# Edits to a minibinder against Erysipelothrix dihydrofolate reductase

The target is dihydrofolate reductase from Erysipelothrix sp.

Target sequence: MFKIIVALDSDLAIGYQGWMPWDLPEDLQHFKDTTDGSNLLMGSTTFMGLKRPLPNRKTYVVSSKPVAESENVVWVSDLTTFINKHKNSDTDIFVCGGASIYKQLLPYTKEMIISLVNGKHKSDTLFPSFEAELFDKQLIKTYVDFKVFRYIRKGEIA

Starting binder sequence: MRKLSDEEAMDILKAELLRLLKERGVKVKGANQFVSDDGRKIYVHVLSSPISERAEEEIKEELRRLGERLLRRPVEVVMFYEYSR

Folding the sequences together gives this model.
């Protein structure tokens, strides 16, 4: 089952010039806690934004270029085949970006964990627009600089 | 002092990788490094401006020497480059 985890502002900003527009240590910890025990799916740029693969989980890296494989790192050269294999699986996979990966996985996503970062930020990269009315929205935690919402799709995935 | 973990060694190797690339005028946007399952290889993924074959070989050898010292065992370095505009 695909779940999105993302930090964005009210304008859907997720990135500027290859970086998140903010530095929020509590959101990084939230990401680690939320995804603990679950596998990850990300693009190669997002992967190279991590200094190393996260321990104790598989990281699926979408890239047209080869990625070294290990017990915990799996190269995905064909995202469509990957989606079809995993969309109805009982095993959770957290979709971690970037924008193209979010856009392609959103139709298959039952749940989104969204950190809404306070303020507006200069950005060249946006989270895809989506029909919020298709989801039940619940505030699950408030931090000084952001709030965490859980979005659960009301109907069936694609 | 305690023995370095693979993770601590990778942090030191990343700092050296970035230094070597900067010396050669290469702009780095990201890098991810980890040790193979059998501990015999260090995988280095780099998102950067283009790197010459000579520079790649020189960097690989410098990282191999450092990796061998930090991990206290022979290692091979395998480089994966992705070029950005």
């Amino acid at each position: 089952m695909f779940k999105i985890i993302v930090a964005l502002d009210s304008d859907l900003a997720i990135g500027y010039q290859g970086w998140m527009p903010w530095d929020l240590p509590e959101d990084l910890q939230h990401f680690k806690d939320t995804t603990d025990g679950s596998n990850l799916l990300m693009g190669s740029t997002t992967f190279m934004g991590l200094k190393r693969p996260l321990p104790n989980r598989k990281t699926y890296v979408v890239s047209s270029k080869p990625v070294a494989e290990s017990e915990n790192v799996v190269w995905v050269s064909d995202l469509t085949t990957f989606i079809n294999k995993h969309k109805n699986s009982d095993t959770d996979i957290f979709v971690c970006g970037g924008a193209s990966i979010y856009k392609q996985l959103l139709p298959y996503t039952k749940e989104m964990i969204i950190s809404l970062v306070n303020g507006k930020h200069k950005s060249d990269t946006l989270f895809p627009s989506f029909e919020a009315e298709l989801f039940d929205k619940q505030l699950i935690k408030t931090y000084v600089d952001f709030k965490v919402f859980r979005y659960i799709r009301k109907g069936e995935i694609a | 002092m305690r023995k370095l973990s693979d993770e601590e060694a990778m942090d030191i190797l990343k700092a050296e990788l970035l230094r070597l690339l900067k010396e050669r005028g290469v702009k780095v946007k990201g890098a991810n490094q980890f040790v193979s399952d059998d501990g015999r290889k260090i995988y280095v993924h780099v998102l950067s401006s283009p790197i010459s074959e000579r520079a790649e070989e020189e960097i690989k050898e410098e990282l191999r020497r450092l990796g061998e010292r930090l991990l206290r065992r022979p290692v091979e370095v395998v480089m994966f480059y992705e070029y950005s505009r």

Nothing here is measured in the lab: every structure and every outcome is a computed prediction.

## H45L

The binder edit H45L is predicted to diminish binding sharply. H45, on the second strand, rests against target F47, M48, V67 and A68 and hydrogen-bonds to the A68 backbone. With leucine, the binder cannot be placed reliably. Leucine keeps a hydrophobic surface but lacks the flat ring and its polar nitrogens, so the site probably needs histidine's shape, its hydrogen bond, or both.

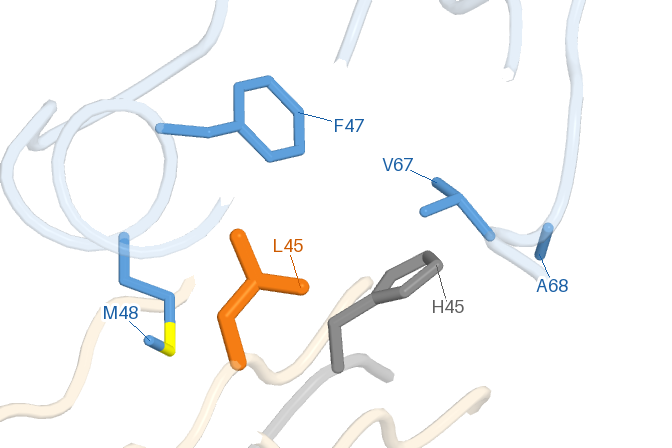
H45L beside target F47, M48, V67 and A68, with the old side chain gray, the new one orange and target residues blue. Here and below, any dashes link polar atoms that lie close in one sampled model; the text counts only contacts that most of the models share.

## A31W

This design underperforms the start in silico by a wide margin. Binder A31, on the first strand, forms a backbone-to-backbone hydrogen bond with target M48, whereas the tryptophan design has no dependable bound position. Tryptophan offers the same backbone groups, which suggests that its bulk prevents the close approach this bond requires.

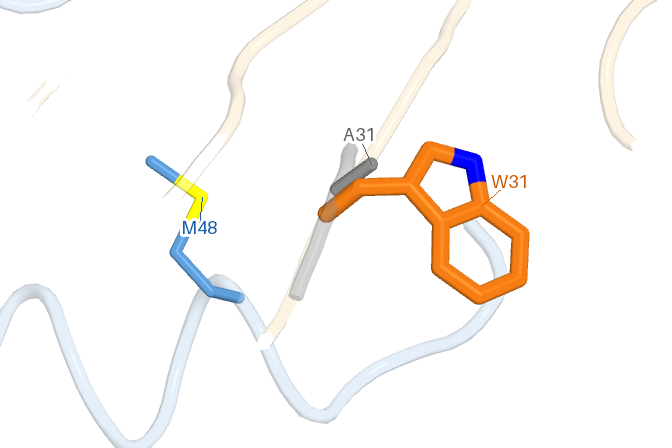
A31W beside target M48.

## E7P, D11E and D37G

Together, these edits are predicted to make binding much weaker. On the binder's first helix, E7 contacts target R52, and D11 forms salt bridges with K51 and R52. Binder loop residue D37 lies against target S70 and E71 and hydrogen-bonds to the E71 backbone, despite their like charges. No convincing complex remains. Proline may distort the helix, glutamate lengthens the reach of the charge, and glycine removes a side chain, but these effects cannot be separated.

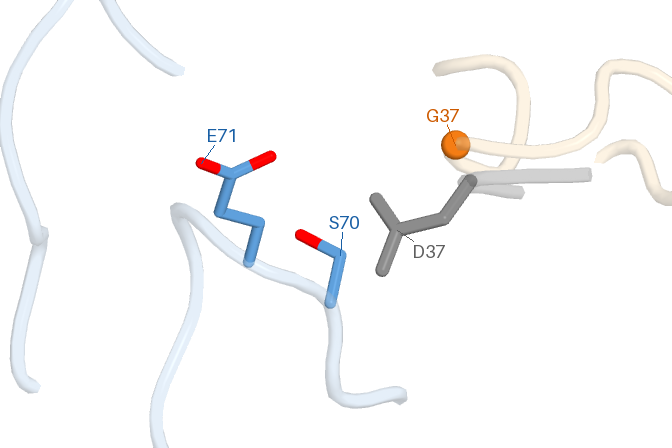
D37G near target S70 and E71, with the variant laid onto the earlier design's pose.

## Q33E

Q33E is predicted to boost binding, and this design becomes the running best. Binder Q33, on the first strand, shares a backbone hydrogen bond with target K51, while E33 only grazes K51 and R52. A negative charge may suit these basic neighbors, but E33 forms no salt bridge and the backbone bond disappears, so the contacts do not explain the gain.

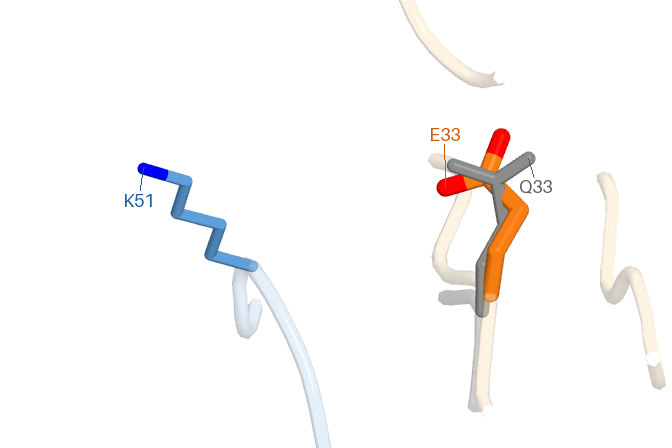
Q33E beside target K51.

## G30L, N32F and E82N

The design with these edits falls far short of the running best in silico. On the binder's first strand, G30 brushes target M48, and N32 lies against target F47 and hydrogen-bonds to its backbone. Binder E82, on the third strand, hydrogen-bonds to target S44 and touches M48. The edited binder finds no reliable placement. Added bulk at 30, the lost amide at 32 and the shorter, neutral side chain at 82 could each contribute.

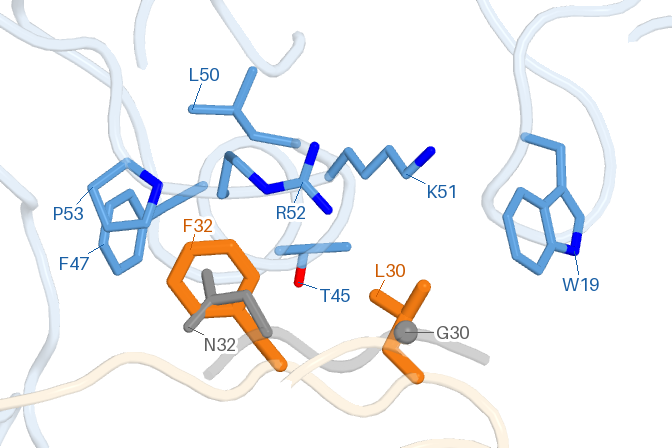
N32F and G30L among target W19, T45, F47, L50, K51, R52 and P53.

## K29E, F34N and L47I

A large loss of binding is predicted for this combination. Binder K29 only skims target W19, but F34 nestles against target P53 and V73, and binder L47 against target T45 and M48. How the variant would sit is uncertain. Exchanging an aromatic ring for a small polar amide plausibly spoils a hydrophobic contact, although the charge reversal at 29 and altered branching at 47 may also matter.

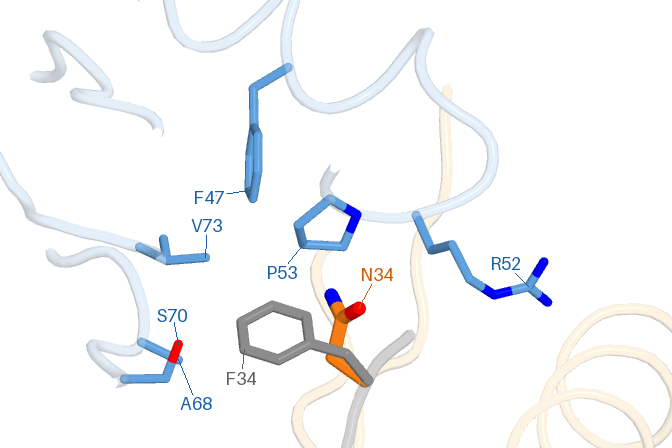
F34N near target F47, R52, P53, A68, S70 and V73, with the variant laid onto the earlier design's pose.

## E7K, A31D and F80V

This design is predicted to bind far more weakly than the running best. There, binder E7 forms a salt bridge with target R52, A31 bonds to the M48 backbone, and F80 on the third strand covers target P66, V67 and A68. The variant yields no trustworthy complex. Lysine could repel R52, aspartate adds size and charge at a close approach, and valine covers less surface than phenylalanine. None is tested alone.

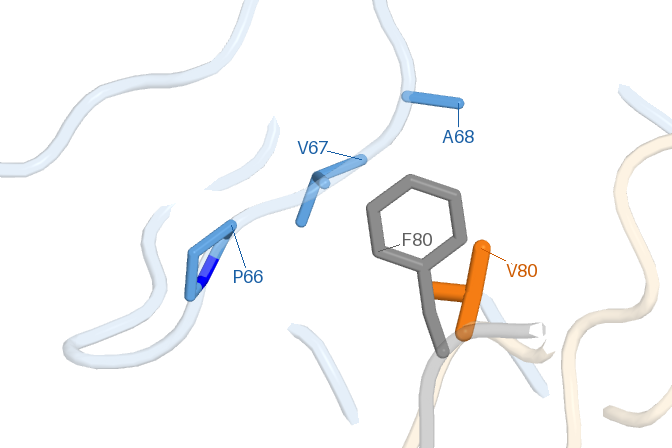
F80V near target P66, V67 and A68, with the variant laid onto the earlier design's pose.

## M10K, K14H and A31E

In silico, these edits underperform the running best heavily. Binder M10 and K14, on the first helix, make only glancing contact with target R52 and K51, respectively, while A31 holds its backbone bond to M48. After editing, the binder has no well-defined place on the target. A31E is a suspect, since other enlargements there also accompany large losses, but the helix edits cannot be excluded.

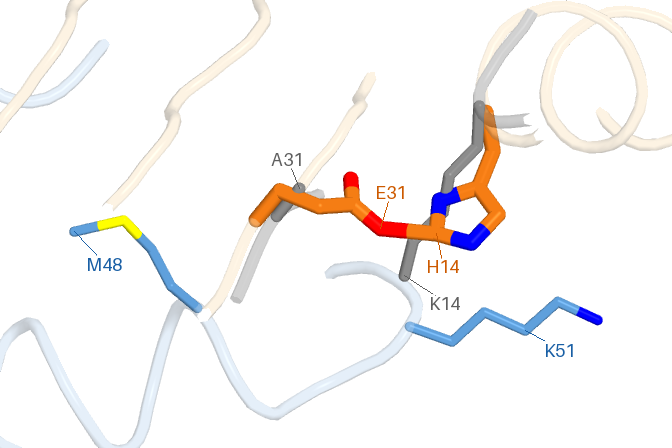
A31E and K14H near target M48 and K51, with the variant laid onto the earlier design's pose.

## A31I

On its own, A31I is predicted to diminish binding greatly. The backbone bond from binder A31 to target M48 gives way to an unreliable complex. Isoleucine is uncharged, smaller than tryptophan and generally comfortable in strands. Alongside the tryptophan, aspartate and glutamate designs, its result points to limited room at this position.

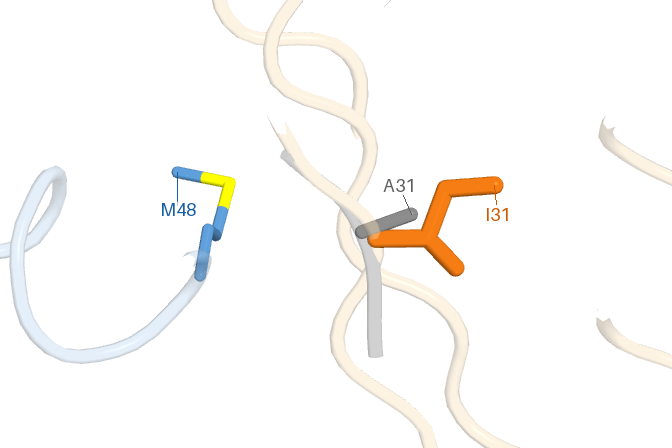
A31I near target M48, with the variant laid onto the earlier design's pose.

## K14H, K27R and Y81R

This design outperforms the running best in silico and replaces it, carrying all three edits forward. Binder H14 settles against target K51, which K14 merely brushed. Loop position 27 has no lasting target contact before or after, and R81 loses the faint contact of Y81 with target K65. Elsewhere, binder N32 gains contact with target K51 and R52, E33 forms the backbone bond to K51, and F80 loses contact with V67.

A mostly neutral histidine may suit K51 better than another lysine does, though no edit can take individual credit. The result also suggests that K14H alone did not cause the earlier loss with M10K and A31E.

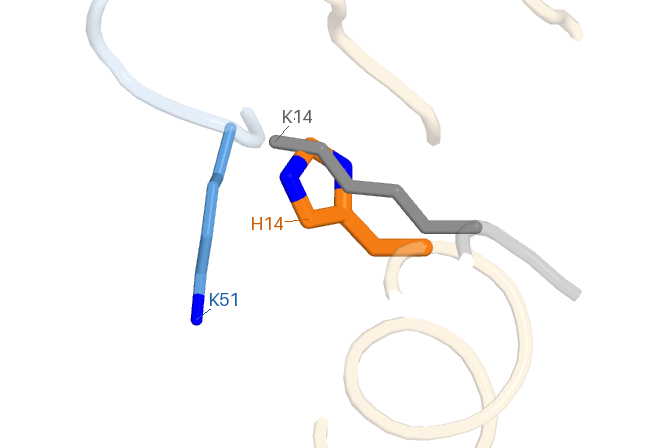
K14H beside target K51.

## F34L, Y43N and H45V

Predicted binding drops steeply with these edits. In the running best, binder F34 meets target P53, A68 and V73, Y43 leans on A68, and H45 keeps its contacts around F47 and its bond to the A68 backbone. The variant, which lacks all three rings, cannot be positioned with confidence. The loss agrees with H45L, but does not show how much the other edits add.

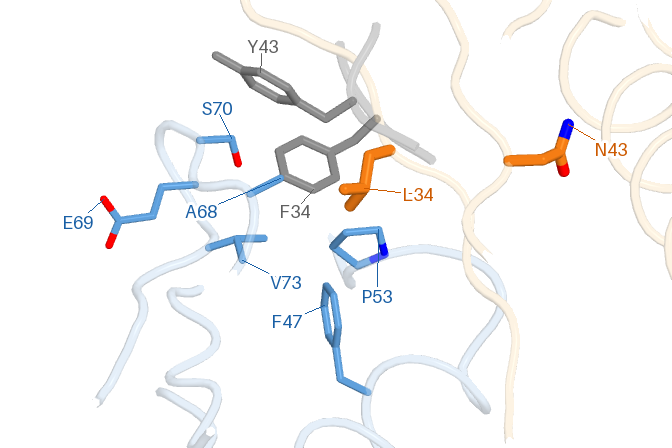
F34L and Y43N among target F47, P53, A68, E69, S70 and V73.

## E33N

With E33N the binder is predicted to bind more tightly, giving a new running best. N33 keeps the backbone hydrogen bond that E33 makes with target K51, while binder N32 loses contact with target R52 and F34 with A68. These contacts do not account for the improvement. Since neutral asparagine outperforms glutamate, which outperformed glutamine, negative charge does not appear necessary here.

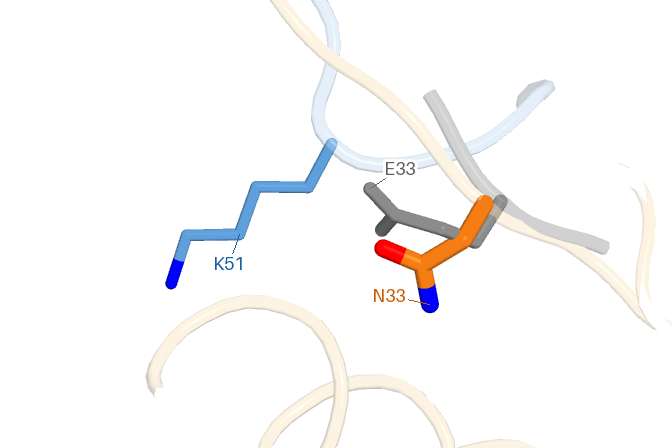
E33N beside target K51.

## Y43E

Y43E underperforms the running best in silico. On the binder's second strand, both tyrosine and glutamate touch target A68, but with the edit F34 loses contact with target F47. The ring may help support the neighboring hydrophobic contacts, and a carboxylate may be unwelcome beside a target loop containing E69 and E71.

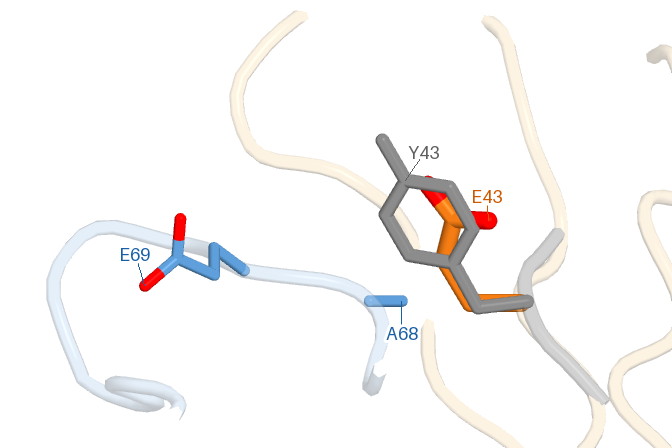
Y43E beside target A68 and E69.

## R69E

R69E leaves predicted binding essentially unchanged and is not kept. The position lies on the binder's second helix, where neither arginine nor glutamate makes sustained contact with the target. That separation probably explains why a charge reversal is tolerated.

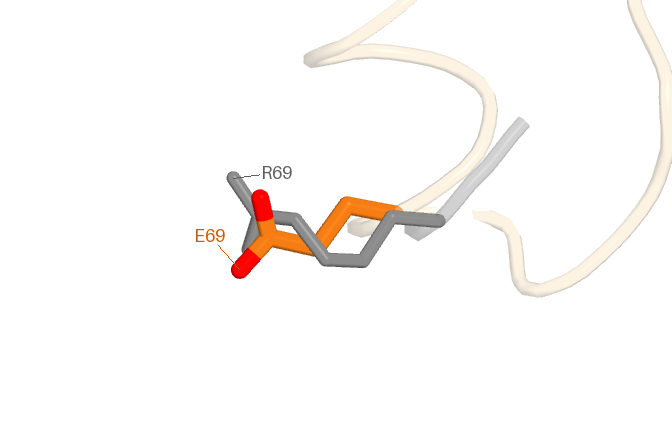
R69E, with no target residue close enough to be drawn.

## V35L

In silico, V35L performs about as well as the running best, which stays in place. Neither side chain at this first-strand position consistently engages the target. Neighboring binder F34 regains contact with target A68, without an evident benefit.

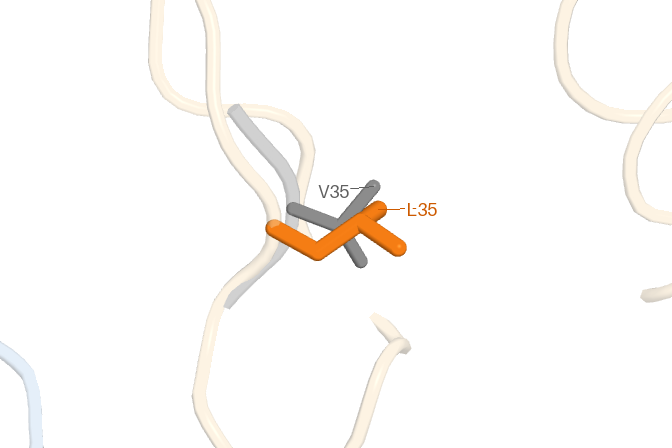
V35L, with no target residue near enough to be shown.

## The final design

The overall best is the E33N design, which differs from the start by K14H, K27R, Q33N and Y81R. It has a confidently modelled interface and far outperforms the start in silico.

Final binder sequence: MRKLSDEEAMDILHAELLRLLKERGVRVKGANNFVSDDGRKIYVHVLSSPISERAEEEIKEELRRLGERLLRRPVEVVMFREYSR

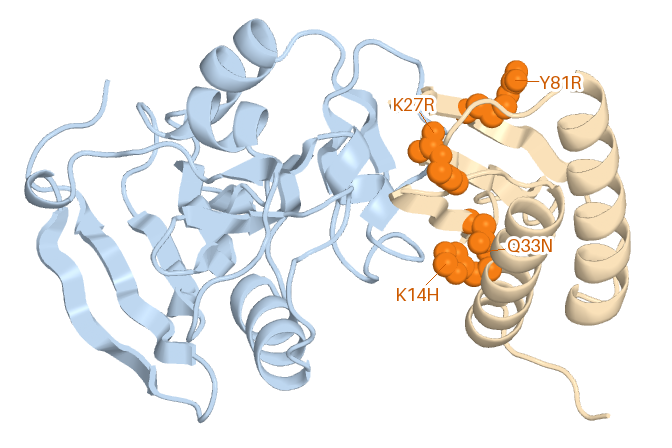
The final complex, with the target pale blue, the binder pale orange and side chains that differ from the start as orange spheres.

## What the target wants from a binder

The predictions favor a binder whose first strand makes backbone hydrogen bonds to target M48 and K51, from positions 31 and 33. Alanine is preferred at 31 over every larger residue tried, and asparagine does best at 33. Single edits also support histidine at 45, reaching target F47, M48, V67 and the A68 backbone, and tyrosine over glutamate at 43.

Other preferences rest on combined edits and are less certain. They include hydrophobic F34 against target F47, P53 and V73, L47 against T45 and M48, and F80 against P66 and A68. Binder N32, D37 and E82 supply hydrogen bonds to target F47, E71 and S44, respectively. Acidic E7 and D11 face target R52, and H14 sits against K51.

The predictions argue against enlarging position 31, making 45 aliphatic or making 43 acidic. More tentatively, they disfavor removing the interface's other rings or placing positive charge opposite target K51 and R52. The edits tried at binder positions 35 and 69 make little predicted difference.